# Mutating a minibinder against a Paenibacillus helix-turn-helix regulator

The target, a helix-turn-helix transcriptional regulator from Paenibacillus: MLSLLVESGPETPTLQRESRAEIYVEQVIDFIEMNFSQKITIEDIAHLIGLNRSYLCSLFKQQMNISIQDYLIRYRMDMAAKMLGSTDLSIGDIARSVGYADPLLFSKMFKKVKGASPKHYRSATALT

The starting binder, 74 residues long: MSALERAFRRPGLGSSRYLRPAFIEYRRALRRGEPDAAEAVKHRLMEFYGMSEDEAEEAVALLVREAERLERAQ

Co-folded model of the target and the binder:
């Protein structure tokens, strides 16, 4: 696959994208970061990128060692954690802000991912 | 395989399964102009992949050092 590297002279080392697979992975991550607060389906992402859903899922897991769904969940919880530490929004408002219509489901997932309930997490980060 | 990918294959440097995710996340952070790309990647490795702080710091230090070395070679 064509590299975006090198114009003239010696090989220019760079941290730009080097492969088609990396481009697709970055497009998935970009989509998640831009849309995490809304309902997201893997099918929507695959259609946007122009790939078969199953192929995209396999490619992402191969490159990133976690599934697209796991990445989305962890991104949402990370954003929620930041909001818990930097705002006075209610747990319900934070849940909705990161794409969870059900605050109970949000709290359960947050505890699973971050190790403490949103309420306890907020108390701990406010003290530090 | 880039120079960074080869550097991450060394024995004793955490699991190689984190090599590509760390590389992708760091390049993305730099391309997007994130104010502290190294810290952002360290956080991502710890929170998304369960790496210890020491392992994440070592991985990020290698990414940063290798990127700087390659830029100076120009």
């Amino acid at each position: 696959m064509l590299s975006l590297l090198v114009e003239s002279g010696p090989e220019t080392p760079t941290l730009q994208r080097e492969s088609r697979a990396e481009i697709y992975v970055e497009q998935v991550i970009d989509f998640i970061e831009m849309n995490f607060s809304q309902k997201i389906t893997i099918e929507d992402i695959a259609h946007l990128i122009g790939l078969n859903r199953s192929y995209l899922c396999s490619l992402f897991k191969q490159q990133m060692n976690i599934s697209i769904q796991d990445y989305l969940i962890r991104y949402r919880m990370d954003m929620a954690a930041k909001m818990l530490g930097s705002t006075d929004l209610s747990i319900g408002d934070i849940a909705r802000s990161v794409g969870y219509a059900d605050p109970l489901l949000f709290s359960k997932m947050f505890k699973k991912v971050k190790g403490a309930s949103p309420k306890h997490y907020r108390s701990a980060t406010a003290l530090t | 395989m880039s120079a960074l990918e080869r550097a991450f294959r060394r024995p004793g440097l955490g699991s190689s399964r984190y090599l590509r995710p760390a590389f992708i996340e760091y390049r993305r952070a730099l391309r997007r102009g994130e104010p502290d790309a190294a810290e952002a990647v360290k956080h991502r490795l710890m929170e998304f992949y369960g790496m210890s702080e020491d392992e994440a710091e070592e991985a990020v230090a290698l990414l940063v050092r290798e990127a700087e070395r390659l830029e100076r070679a120009q």

The site includes an acidic helical face of the target (E22, E26, D30, E33), a stretch running from Q62 to I66, and a helix bearing Y71, R74, Y75 and D78. The binder approaches mainly with its second and third helices. Every structure and every effect on binding described here is computed by a prediction model, and none is measured.

Each variant mutates the binder and is compared with the parent sequence, meaning the best design up to that point.

## 1. R32L/Y49H

The binder with R32L/Y49H is predicted to bind far less avidly than the parent sequence. Binder R32, on helix 2, forms salt bridges with target D30 and E33, which leucine cannot do. Binder Y49, on helix 3, hydrogen-bonds to the backbone of target M64 and rests against I66, and histidine has less reach. The variant finds no reliable placement, and either loss could be responsible.

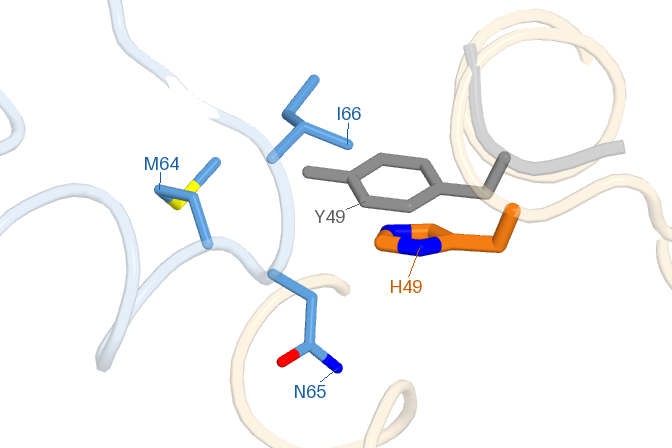
Y49H overlaid on the parent's pose near target M64, N65 and I66, with the old side chain gray, the new one orange and target residues blue. In every panel, a dashed line is a polar contact in that particular model; the text follows the consensus of the predictions, so the two can differ.

## 2. R17D/P21I

With R17D/P21I, predicted binding worsens sharply. On binder helix 2, R17 lies against target N65, sharing a backbone hydrogen bond, while P21 touches target M64. The mutations reverse a charge and replace a rigid ring with a branched side chain. No convincing complex emerges, and the old contacts do not reveal why.

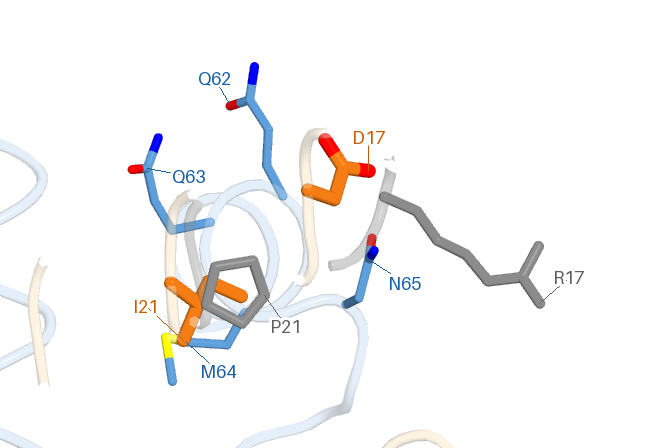
P21I and R17D overlaid on the parent's pose beside target Q62 to N65.

## 3. Y18S/R20Y/R27E/Q74A

Y18S/R20Y/R27E/Q74A likely makes a much poorer binder than the parent sequence, with no dependable docking. Binder Y18 only grazes target N65, but R20 hydrogen-bonds to target Q63, and Q74 to the backbone of target P13. Binder R27 contacts target L15 and E18 and pairs with E22, so glutamate there may be repelled. With so many changes, the cause stays open.

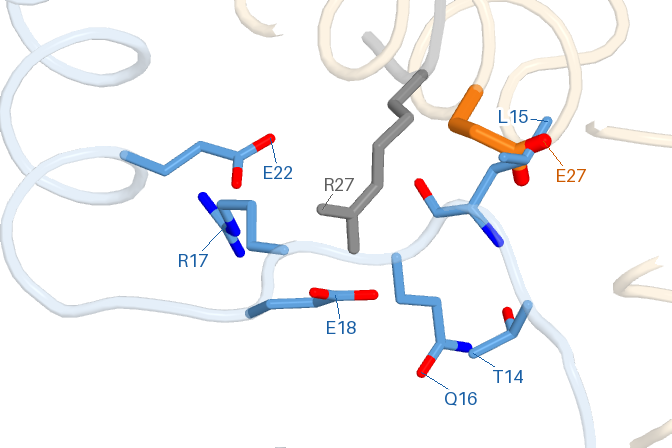
R27E overlaid on the parent's pose near target L15, E18 and E22.

## 4. L30F/H43K

If you make L30F/H43K, predicted binding drops steeply and the binder's position becomes uncertain. In the parent, binder L30 leans on target L15, while H43 on helix 3 sits against target D78 and hydrogen-bonds to it. Lysine might seem a natural partner for aspartate, but its flexible chain may not reproduce the ring's fit. The bulkier phenylalanine could also be at fault.

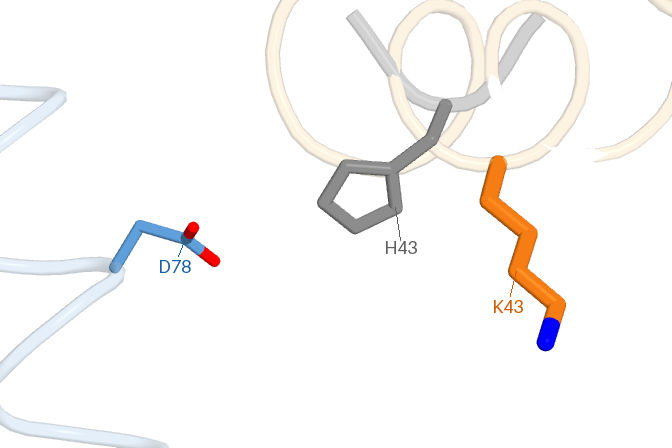
H43K beside target D78.

## 5. R28E/Y49I

Judged against the parent sequence, the R28E/Y49I variant's modelled hold is far looser, with no settled pose. Binder R28 lies across target E26 and I29 and forms salt bridges with D30 and E33. Glutamate would put a negative charge amid those acids. Isoleucine at binder position 49 also lacks the hydroxyl that can reach the target M64 backbone.

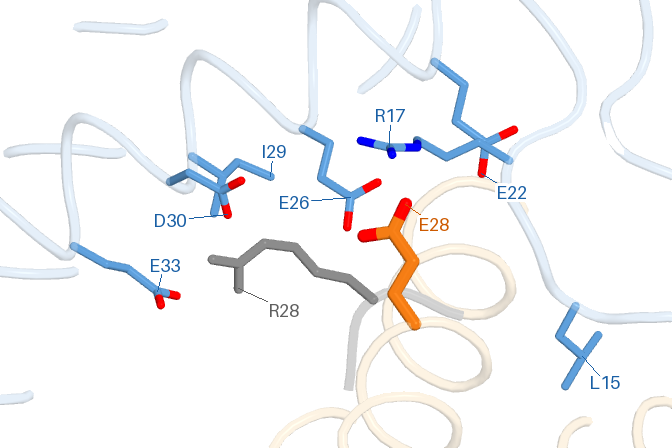
R28E overlaid on the parent's pose near target E26, I29, D30 and E33.

## 6. R27E/L70E

The R27E/L70E binder is expected to bind much less avidly than the parent sequence, and it cannot be placed reliably. Again a glutamate replaces the arginine facing target E18 and E22. Another replaces binder L70, on helix 4, which rests on target P13. Charge repulsion and the loss of a nonpolar contact are both plausible causes.

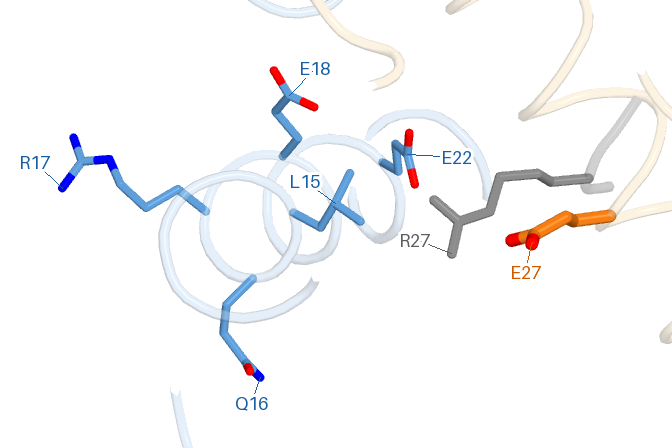
R27E near target L15, E18 and E22.

## 7. R27S/E47M

With R27S/E47M, predicted binding improves, and this becomes the parent sequence. Binder S27 gives up the salt bridge to target E22 and only brushes L15 and E26. Binder M47, on helix 3, gives up the salt bridge to target K114 and just reaches it and R74. Binder H43 also stops packing against target D78, and Y49 loses its backbone hydrogen bond.

These losses do not explain the gain. They do show that position 27 can do without arginine, so the earlier glutamate may have hurt by adding negative charge.

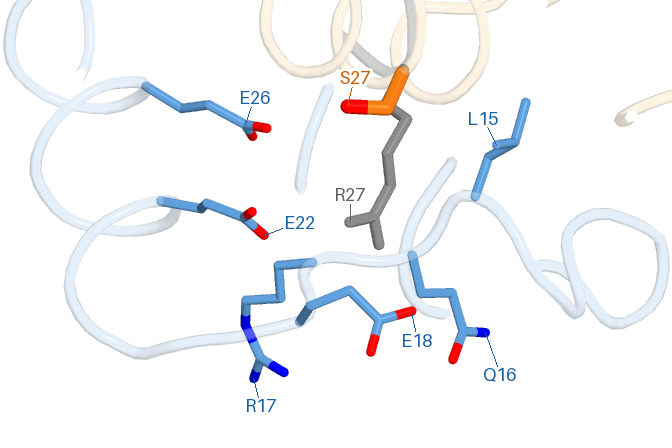
R27S near target L15, E18, E22 and E26.

## 8. R17M/R20N

R17M/R20N probably yields a far poorer binder than the parent sequence. Binder R17 has a backbone hydrogen bond with target N65, and R20 lies along target Q63. Both replacements remove positive charge, and asparagine may be too short to reach Q63. The variant has no trustworthy pose in which to check this.

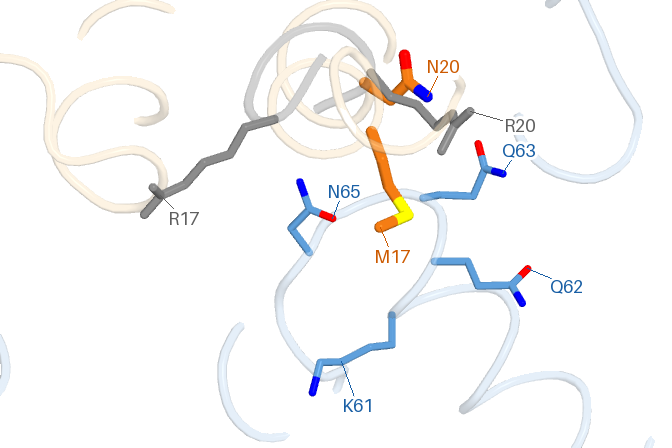
R20N and R17M overlaid on the parent's pose near target Q62, Q63 and N65.

## 9. R32K/F48L

Make R32K/F48L and computed binding goes up, so both mutations are carried forward. Binder K32 only skims target E33, where arginine made a salt bridge. On helix 3, F48 lay against target Y71, R74, Y75 and D78, with a backbone hydrogen bond to R74. The smaller L48 nestles against I66, Y71 and R74.

The binder shifts: its M47 settles onto target R74 and D78, and its Y49 regains the hydrogen bond to the M64 backbone, though it stops packing there. Binder Y26 and A67 leave target L15. Leucine may let helix 3 seat better, but its effect is not separated from that of R32K.

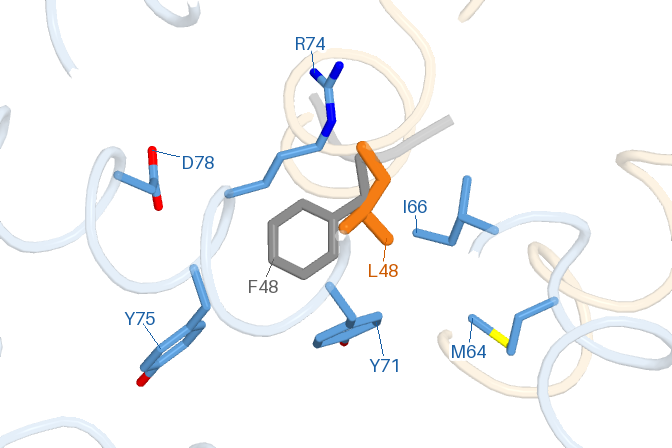
F48L among target M64, I66, Y71, R74, Y75 and D78.

## 10. R17D/D54E

The R17D/D54E variant's predicted hold is neither firmer nor looser than the parent's, and the parent stays. Binder D17 makes a backbone hydrogen bond with target N65, which R17 now scarcely reaches. Binder position 54, on helix 4, has no lasting target contact with either acid. An added hydrogen bond need not bring a net gain.

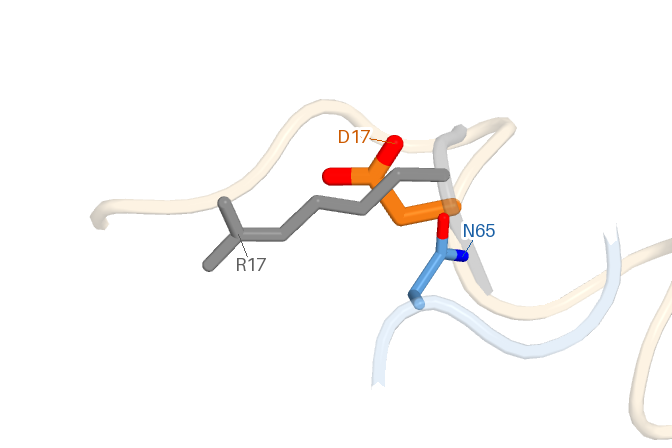
R17D beside target N65.

## 11. E25T/L48R

The binder with E25T/L48R should, by prediction, bind far less avidly than the parent sequence, and no clear docking survives. Binder E25 hydrogen-bonds to target Y71, probably beyond threonine's reach. Arginine at binder position 48 would bring a charge against target I66 and Y71, right beside the positive R74. That patch plausibly prefers a nonpolar partner such as leucine or phenylalanine.

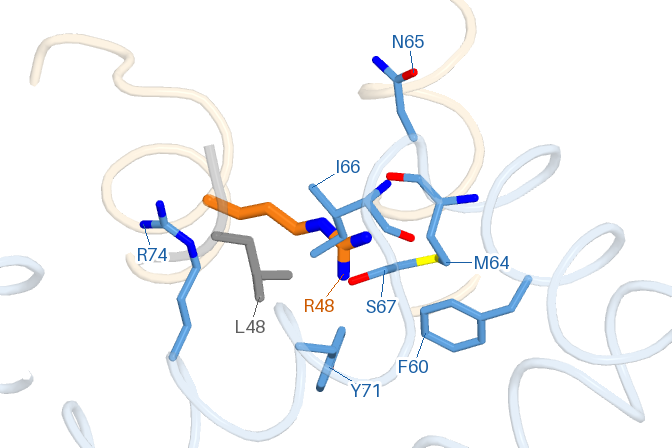
L48R overlaid on the parent's pose near target I66, Y71 and R74.

## 12. R17D/P21I/A40G/D54E

With R17D/P21I/A40G/D54E, modelled binding improves, giving a new parent sequence. Binder D17 hydrogen-bonds to target N65, and I21 covers target M64 as proline did. Binder G40, on helix 3, and E54 make no persistent target contact.

The pose moves, and binder R20 gains hydrogen bonds to the backbone of target Q62 and Q63. Binder I24 leaves target V25, E25 loses its bond to target Y71, and R44 loses a salt bridge with target E33. Binder E5 comes near the like-charged target E22.

Since R17D/D54E alone was neutral, the gain appears to need P21I, A40G or both. Isoleucine may suit the methionine surface or relax the helix. Yet R17D/P21I fared very badly in variant 2, so the surrounding sequence matters.

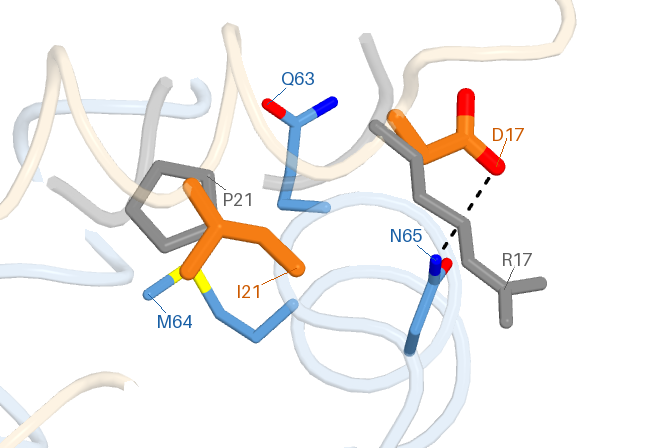
P21I and R17D beside target Q63, M64 and N65.

## 13. R20D/E25T/R28K/R31K

R20D/E25T/R28K/R31K likely gives a much poorer binder than the parent sequence, without a credible pose. Aspartate cannot donate binder R20's hydrogen bonds to the target backbone, while binder E25 has little contact left to lose. The lysines keep the charge of binder R28 and R31, but lack arginine's broad, forked tip for engaging target E26, D30 and E33. No single mutation can be blamed.

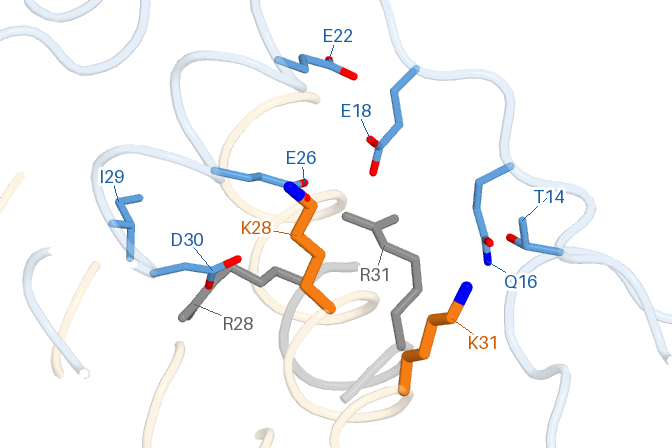
R28K and R31K overlaid on the parent's pose near target E26, I29 and D30.

## 14. S16E/R28Y

If you make S16E/R28Y, expected binding falls steeply and the docking becomes unclear. Binder S16 sits in a loop with no regular target contact. Tyrosine at binder position 28 could still cover target I29 but cannot form salt bridges with D30 and E33. That is the more visible loss, although the added glutamate may contribute.

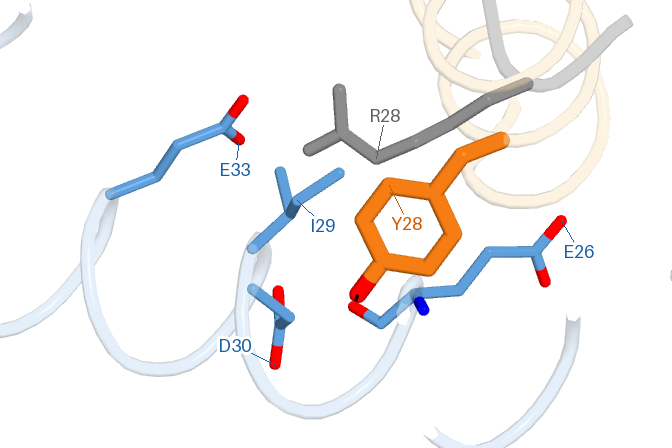
R28Y near target E26, I29, D30 and E33.

## 15. G14T/H43R

Against the parent sequence, the G14T/H43R variant's computed hold is far looser. Binder position 14, in a loop, stays off the target. Binder H43 touches and hydrogen-bonds to target D78, whereas R43 keeps no stable contact despite its complementary charge.

The binder shifts, its L48 leaving target Y75 and its Y49 leaving Y71. New contacts, from binder L13 and R20 to target N65 and from binder L19 to target L2, apparently do not compensate. Histidine's compact shape may matter here, though threonine could also restrict the loop.

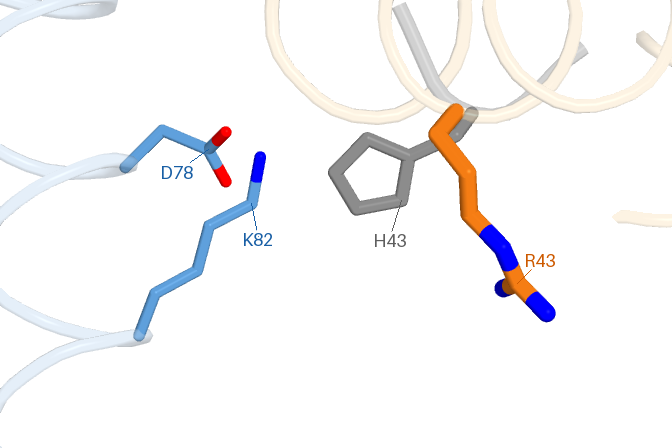
H43R near target D78 and K82.

## 16. D36S/A38H

The D36S/A38H binder is predicted to bind less avidly than the parent sequence. Neither binder position, 36 in a loop or 38 on helix 3, consistently touches the target before or after. Contacts do not explain the decline; an effect on the start of helix 3 is one possibility.

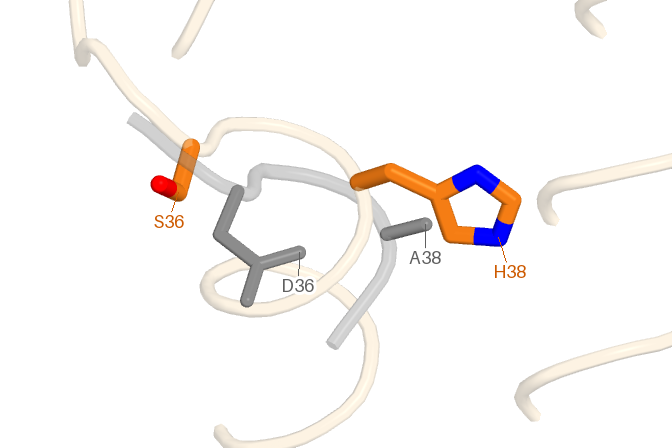
D36S and A38H, with no target residue close enough to draw.

## 17. R28Y/V64K

With R28Y/V64K, predicted binding worsens greatly, leaving no well-defined complex. Binder V64, on helix 4, is not in steady contact with the target. Tyrosine again removes the charge that binder R28 offers target D30 and E33. A similar result with a different accompanying mutation strengthens the suspicion against R28Y.

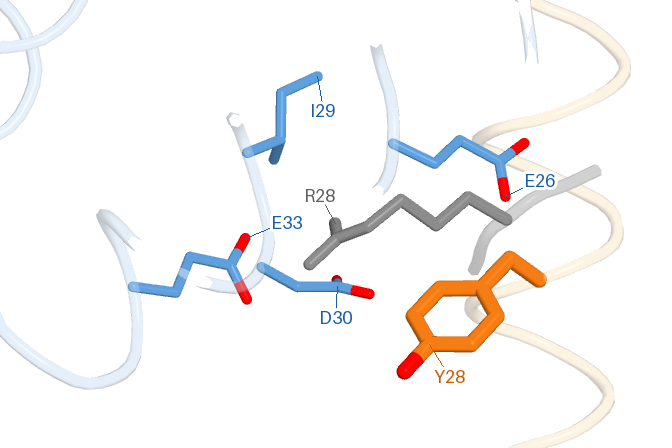
R28Y overlaid on the parent's pose near target E26, I29, D30 and E33.

## 18. R28Y/H43R

R28Y/H43R is likely a far poorer binder than the parent sequence, again with no reliable placement. It replaces both binder R28, facing target D30 and E33, and binder H43, facing target D78. Adding an arginine on helix 3 does not appear to make up for removing one from helix 2.

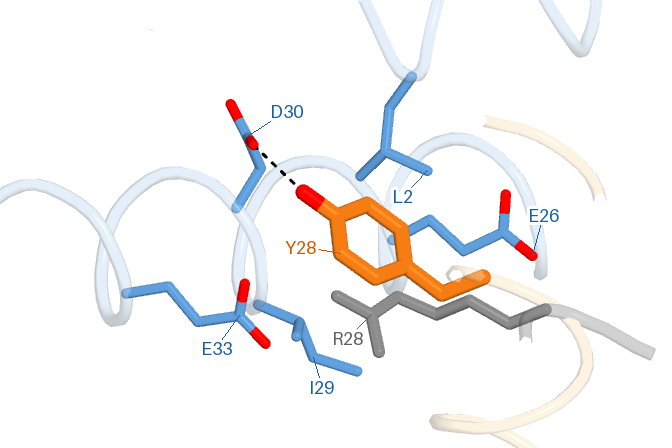
R28Y with target L2, E26, I29, D30 and E33.

## 19. S16E/D36S

Make S16E/D36S and modelled binding goes down sharply. Both binder positions lie in loops and keep clear of the target, yet the pose shifts. Binder L48 leaves target Y75, and Y49 leaves target M64. Binder L13, I24 and E25 gain contacts with target N65, V25 and Y71, respectively. The loops may influence how the helices sit, but direct contacts offer no explanation. This result also means S16E may share the blame in variant 14.

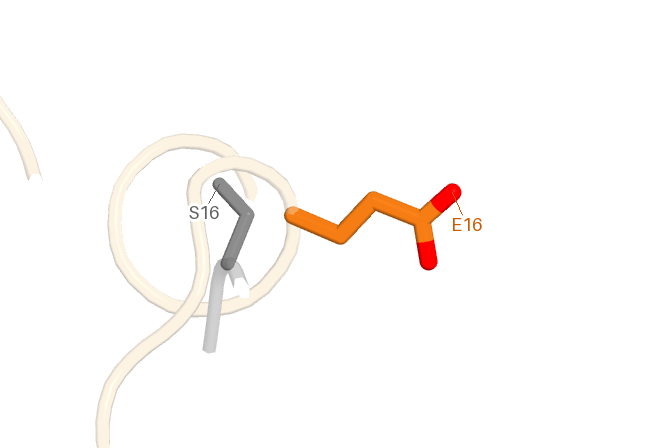
S16E, with no target residue close enough to draw.

## What the predictions favor

The best design is variant 12, which carries R17D/P21I/R27S/R32K/A40G/E47M/F48L/D54E. Its interface is modelled with confidence, and it is predicted to bind far better than the starting binder.

Its sequence: MSALERAFRRPGLGSSDYLRIAFIEYSRALRKGEPDAAEGVKHRLMMLYGMSEEEAEEAVALLVREAERLERAQ

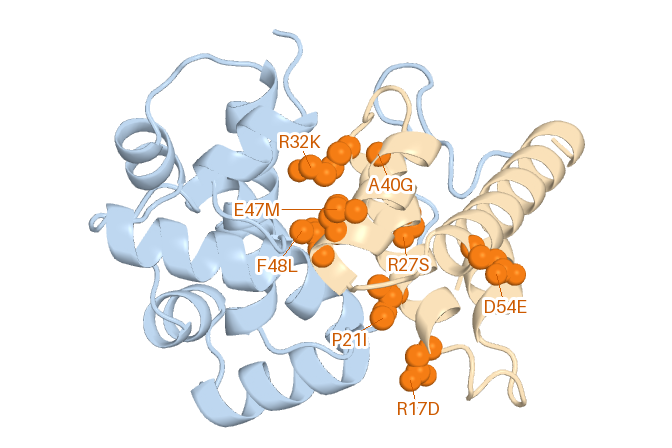
The whole final complex, with the target pale blue, the binder pale orange and side chains that differ from the start as orange spheres.

Against the target's acidic face, the predictions favor positive side chains on binder helix 2. R28 spans target E26, I29, D30 and E33, while R31 pairs with E26 and K32 with D30. Every variant replacing R28 fares far worse, though none changes it alone. Binder position 27 accepts a small neutral serine.

Around target M64, I66, Y71, R74 and Y75, they favor nonpolar or aromatic side chains: binder I21, I24, L48 and Y49. Polar contacts flank this patch. Binder R20 reaches the backbone of target Q62 and Q63, D17 hydrogen-bonds to target N65, and H43 meets target D78 alongside binder M47.

The predictions argue against acids at binder positions 20, 27 and 28, arginine at 48, long basic side chains at 43, and replacing Y49, although each was tested only in combination. They also advise caution with the binder's loops, where mutations can weaken modelled binding without touching the target.